Interviewer: What surface of the target does the binder cover?

Designer: A largely hydrophobic, helical face of the regulatory protein ArsR from Pseudomonadota, with charged residues around it. All structures and binding effects here are computational predictions that experiments would have to confirm.

Interviewer: The target sequence is MAKFLTDLDRTFSALADPTRRAIVSRLCDGPKSVSELAEPFEIALPSLLKHVRVLEQSGLVRSEKIGRVRTCSIEPRALQATEAWLQQHISGWQKRLDRMEAHIERMMRKK

The starting minibinder is SEDEEEVKEYLEEIFKIHFGDRLSEKEIKELAEEQMKEQLKIMSPSLAKNFFKILRDLAKEKAQ

How do they fit together?

Designer: Binder helices 1 and 2 and the loop between them cover the target from W93 to M108. Helix 3 lies across the target's F12, A16, W85 and W93. Each design is compared with the parent sequence, meaning the best one so far.

Interviewer: What happens with F15S in helix 1 and L23E in the loop after it?

Designer: Predicted affinity is far lower. In the parent, F15 rests against target W93, L97 and M100, and L23 against I104. The mutant has no reliable modelled pose. Putting polar groups on that greasy surface probably costs hydrophobic burial, though the two effects can't be separated.

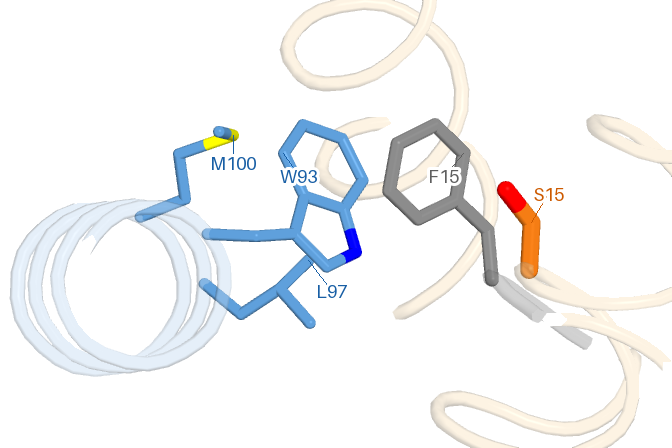
F15S beside target W93, L97 and M100, with the old side chain gray, the new one orange and target residues blue. In every panel, a dashed line is a polar contact in that particular model; the text counts only contacts that most of the models share.

Interviewer: And L47F with L55Q, both in helix 3?

Designer: That is a predicted loss. The ring at 47 keeps target L8 and F12 but trades W85 for D9, and binder N50 loses target A16. Q55 still meets W93, but a polar amide may suit that ring less well than leucine does. Either mutation could be responsible.

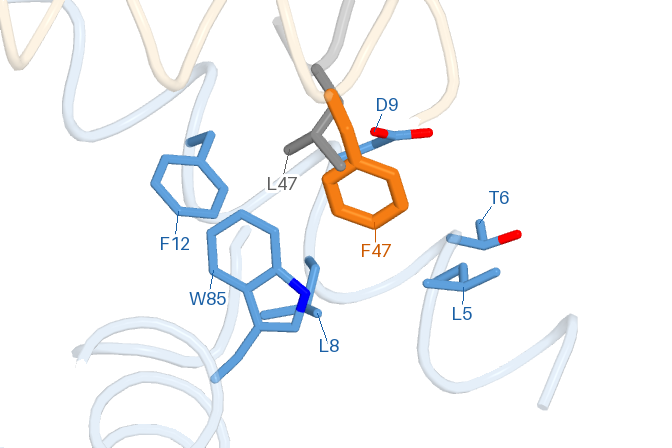
L47F with target L8, D9, F12 and W85.

Interviewer: How about R22H in the loop and Q35L in helix 2?

Designer: The pair is predicted to be harmful. R22 forms salt bridges with target E101 and E105 and lies along I104 and M108, whereas the shorter, mostly neutral histidine keeps only M108. L35 cannot make glutamine's hydrogen bond to target R96. Binder E38 gains a salt bridge to R96, apparently without making up the difference.

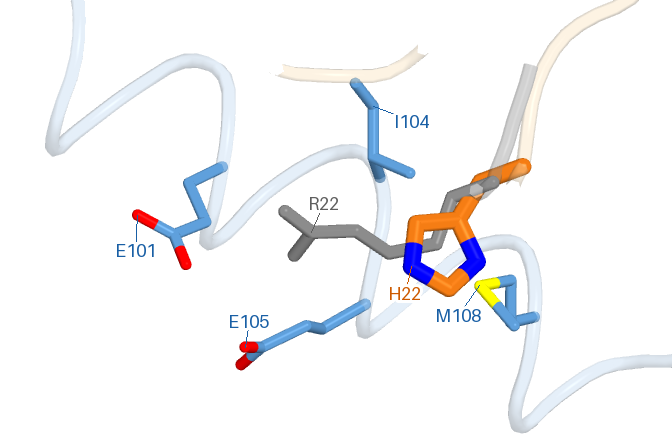
R22H with target E101, I104, E105 and M108.

Interviewer: What do F19L in helix 1 and L55A do?

Designer: Predicted affinity is lower, and the binder's placement is uncertain. F19 normally spans target L97, M100, E101 and I104, while L55 leans on W93. Both replacements are smaller, so reduced hydrophobic coverage is a plausible cause.

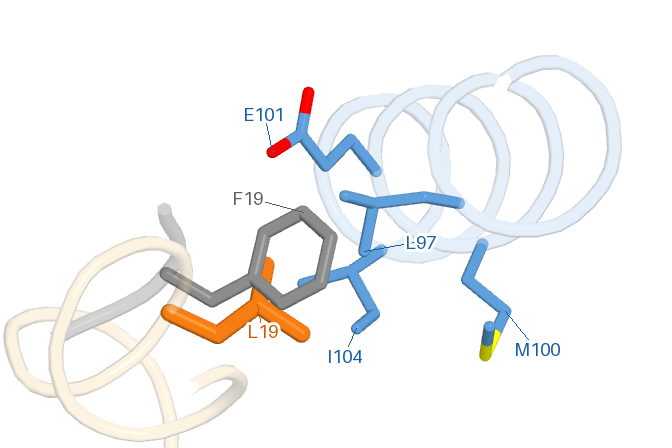
F19L with target L97, M100, E101 and I104.

Interviewer: What about Q35E alone?

Designer: It is predicted to be tolerated, with essentially no change, so the parent stays. Glutamate has glutamine's reach and keeps target W93 and M100, while the hydrogen bond to R96 becomes a salt bridge. The cost of stripping water from the charges may offset their attraction.

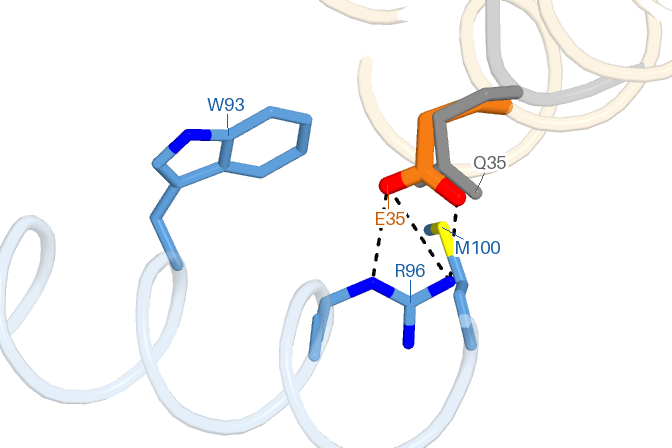
Q35E with target W93, R96 and M100.

Interviewer: And F15L with S44K, in the loop before helix 3?

Designer: Together they give a predicted gain and become the parent sequence. S44 only grazes target D9, but the longer, positive lysine forms a salt bridge with it. Binder L15 keeps M100 and gives up W93 and L97. Elsewhere, Q35 adds a backbone hydrogen bond with target R96, Q39 also hydrogen-bonds to R96, and M43 reaches target H89. The benefit could come from the charge pair, from resettling around a smaller side chain, or both.

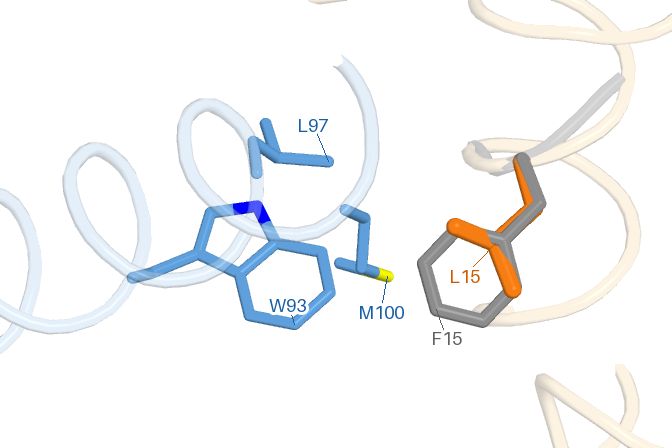
F15L with target W93, L97 and M100.

Interviewer: How does F52M in helix 3 fare?

Designer: It is predicted to be advantageous, and it joins F15L and S44K in the parent. Both side chains touch target W93, so the contacts alone don't explain the gain. Flexible methionine may fit the tryptophan more comfortably than a rigid ring does.

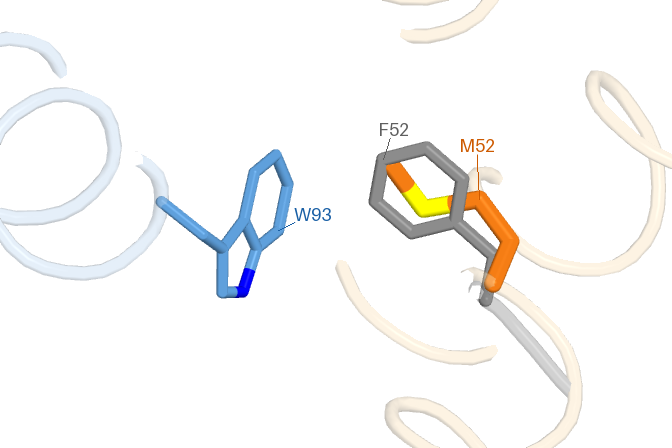
F52M beside target W93.

Interviewer: What about L58F, further along that helix?

Designer: Predicted affinity is about the same, and the parent keeps leucine. Neither residue has a persistent contact with the target, so the larger ring appears to add nothing to the interface.

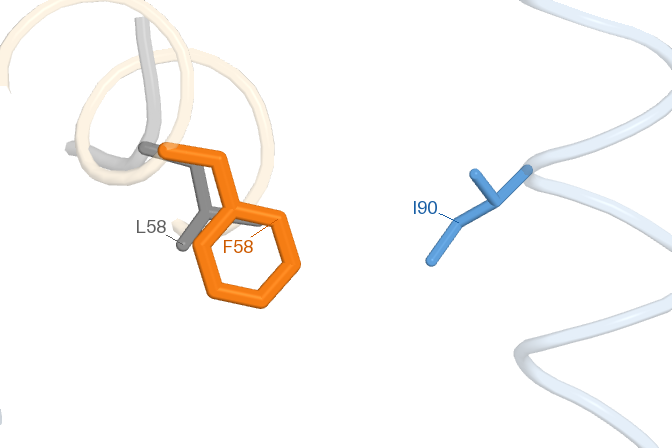
L58F with target I90.

Interviewer: Suppose Q35E is now combined with E5K in helix 1?

Designer: The result is a predicted loss. Position 5 stays clear of the target with either charge. E35 forms its salt bridge to target R96, but the hydrogen bonds from Q35 and Q39 to R96 disappear. Q35E made no difference in the earlier parent, so either it fits this newer network less well or E5K has an indirect cost.

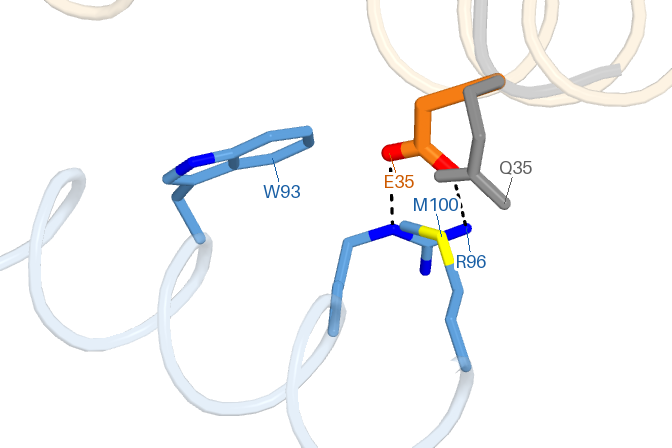
Q35E with target W93, R96 and M100.

Interviewer: And Q39L in helix 2 with F51M in helix 3?

Designer: That design is predicted to be severely damaging. L39 loses the hydrogen bond to target R96. F51 nestles among target W85, L86, H89 and I90, of which methionine retains only W85, and binder M43 loses W85 and H89 too. This patch may need a broad ring, though Q39L could share the blame.

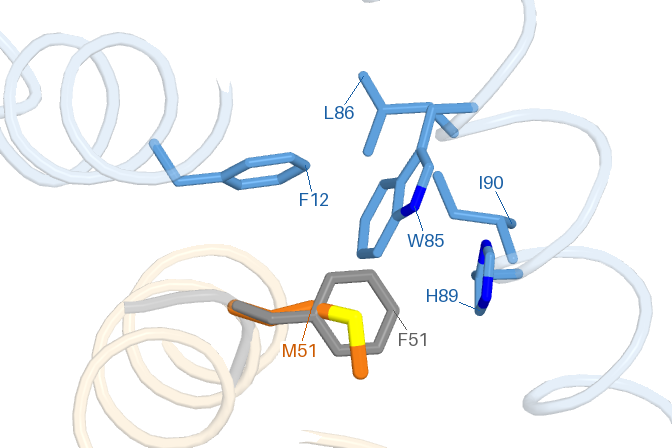
F51M with target F12, W85, L86, H89 and I90.

Interviewer: What does L55A do by itself?

Designer: It lowers predicted affinity. Leucine lies against target W93, which alanine scarcely reaches. Binder I14 and F51 pick up W93, but F51 loses W85. I infer that leucine's bulk both covers the tryptophan and helps keep its neighbors in place.

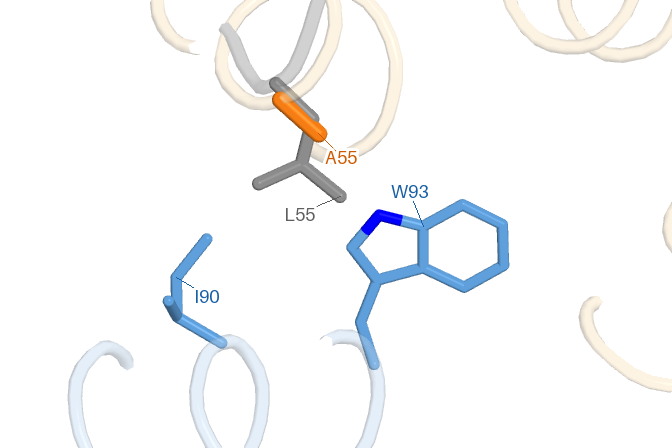
L55A with target I90 and W93.

Interviewer: How about Q35D with K53R in helix 3?

Designer: They are predicted to be harmful. The shorter aspartate keeps target M100 and forms a salt bridge to R96, but loses glutamine's hydrogen bonds there, including the backbone one. R53 preserves lysine's hydrogen bond to the backbone of target A16 and adds contact with that residue. The visible losses are at 35, but its effect isn't isolated.

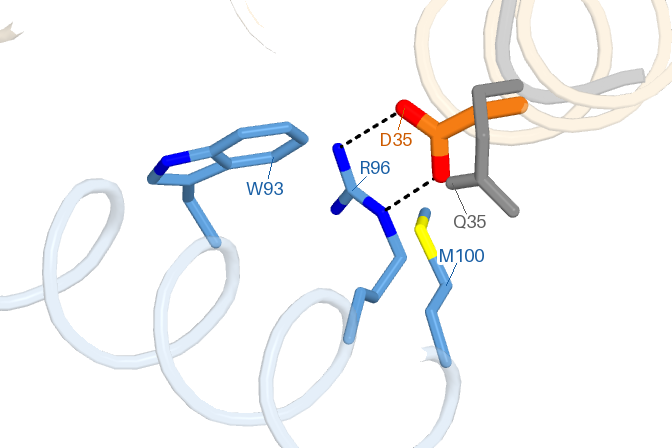
Q35D with target W93, R96 and M100.

Interviewer: And D57E, also in helix 3?

Designer: Predicted affinity is lower, although the charge is unchanged. D57 sits against target R21 in a salt bridge, while glutamate makes no lasting target contact. Binder R22 also loses its bridge to E105, N50 loses A16, and M52 loses W93. The extra methylene probably misplaces the carboxylate, loosening the fit more widely.

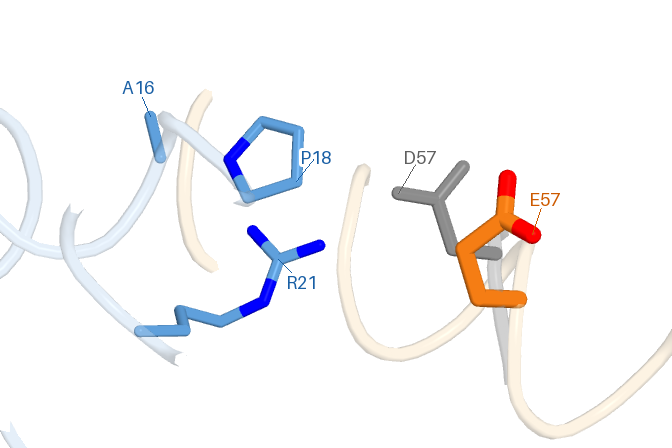
D57E with target A16, P18 and R21.

Interviewer: What comes of R22K with Q35F?

Designer: A large predicted loss. Lysine still lies along target I104 and M108 but bridges to neither E101 nor E105, perhaps because it lacks arginine's broad, forked tip. F35 touches W93, R96 and M100 and retains the backbone hydrogen bond, but loses the side-chain one. Binder L15 also comes away from M100. Both mutations remove polar interactions, so both may contribute.

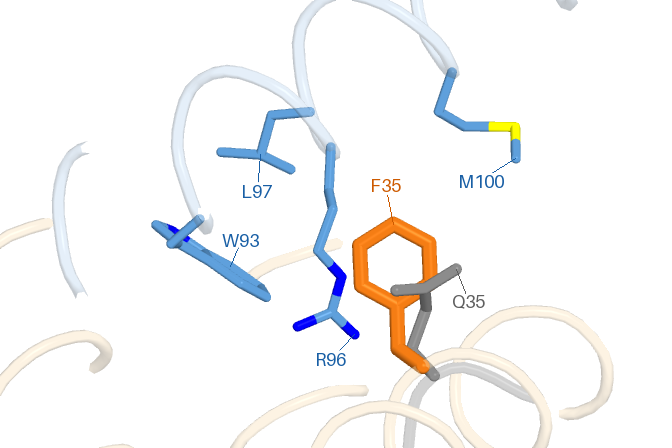
Q35F with target W93, R96, L97 and M100.

Interviewer: And L23H together with K53R?

Designer: Predicted affinity is much lower. H23 keeps target I104 and gains a hydrogen bond to E101, but neighboring R22 loses I104, M108 and its bridge to E105. R53 again holds the backbone of A16. New contacts, including binder E27 with target M108, suggest a rearranged loop region. Histidine may be displacing R22, although K53R cannot be cleared.

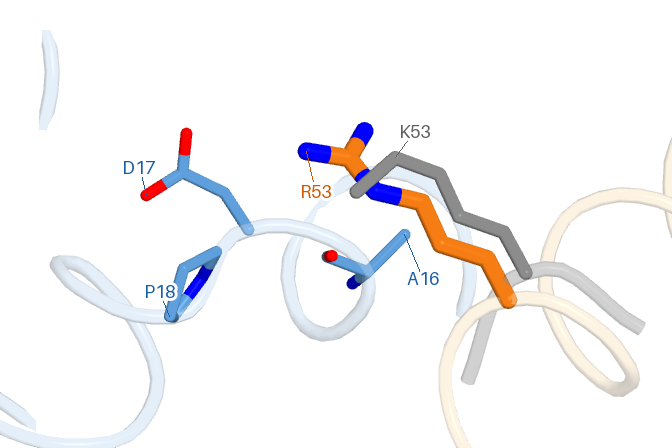
K53R with target A16, D17 and P18.

Interviewer: What if the mutation there is L23I?

Designer: It is predicted to be harmless, with no real gain, so leucine stays. Isoleucine touches target I104 just as leucine does, which suggests that either aliphatic shape serves.

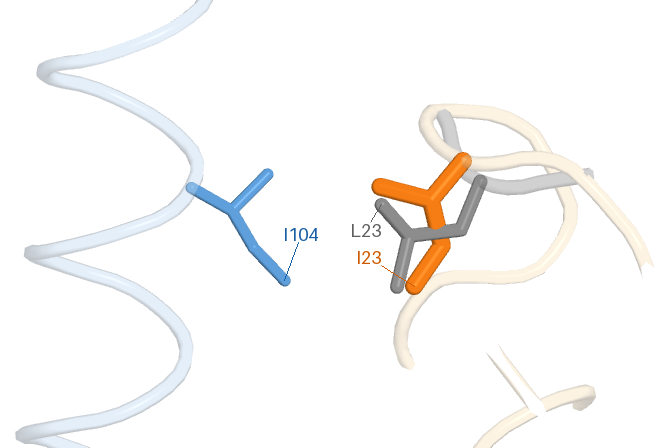
L23I beside target I104.

Interviewer: What about E9K in helix 1?

Designer: Predicted affinity is essentially unchanged, and the parent is kept. Neither side chain engages the target, which probably explains why reversing the charge matters so little.

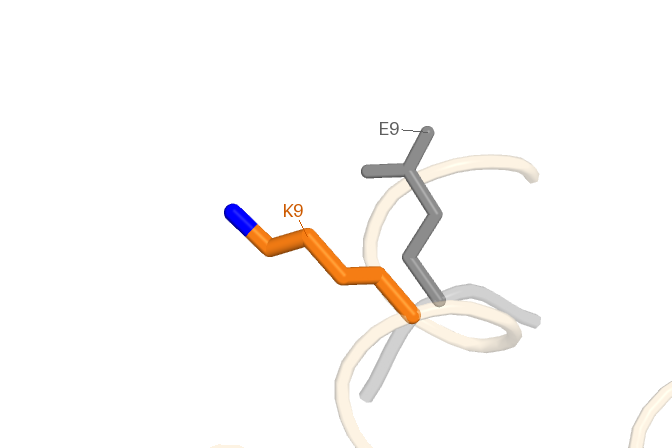
E9K, with no target residue near enough to be drawn.

Interviewer: And I54L with L55F in helix 3?

Designer: That combination is predicted to be damaging. I54 contacts the target's F12, L15 and A16, while leucine keeps F12 and trades the others for R21 and L86. F55 reaches beyond W93 to I90 and L97, and binder Q39 and F51 also gain W93. The added contacts don't explain the result, though losing isoleucine's fit or crowding by the ring might.

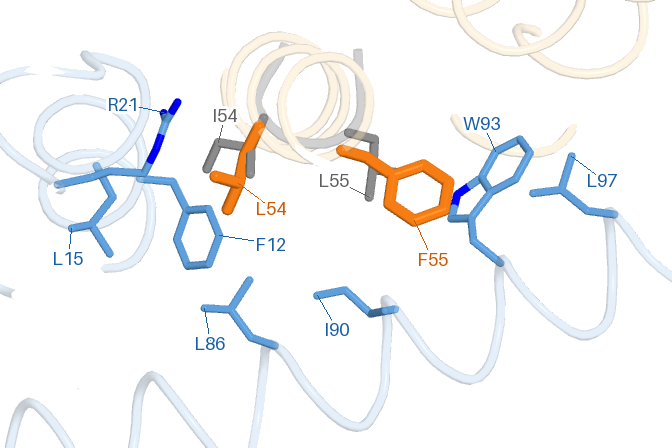
I54L and L55F with target F12, L15, R21, L86, I90, W93 and L97.

Interviewer: Which design is best overall?

Designer: The one carrying F15L, S44K and F52M. Its predicted affinity is far higher than the starting binder's, and its interface is modelled with confidence.

Its sequence is SEDEEEVKEYLEEILKIHFGDRLSEKEIKELAEEQMKEQLKIMKPSLAKNFMKILRDLAKEKAQ

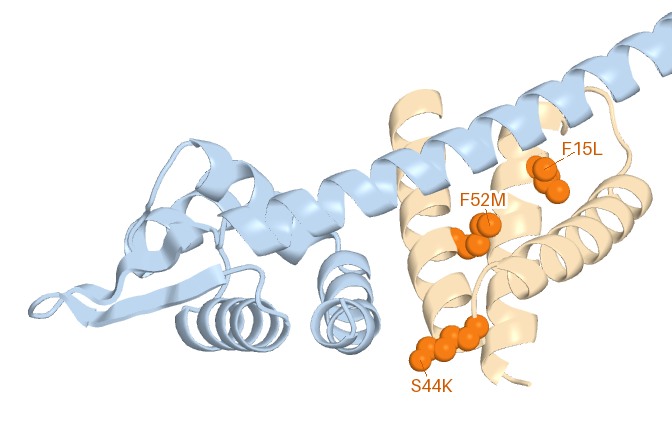
The whole final complex, with the target pale blue, the binder pale orange and the side chains of F15L, S44K and F52M as orange spheres.

Interviewer: So what does this target want from a binder?

Designer: The predictions favor well-fitted hydrophobic side chains across the middle. Target W93 takes binder L11, M52 and L55, with methionine preferred to phenylalanine at 52 and leucine to alanine at 55. The surface from target L97 to I104 takes binder L15, the ring of F19, and leucine or isoleucine at 23. Binder F51 covers the patch around target W85 and H89, while L47 and I54 flank target F12.

Around that core, they favor polar groups with the right reach: binder R22 for target E101 and E105, K44 for D9, D57 for R21, and Q35 and Q39 for R96. The evidence for D57 is direct, while the others rest largely on paired mutations.

They argue against shrinking L55, putting polar groups at hydrophobic contacts such as 15 and 23, and assuming that equal charge or extra contacts will preserve the fit. Changes away from the interface, at 9 and 58, offer no predicted benefit.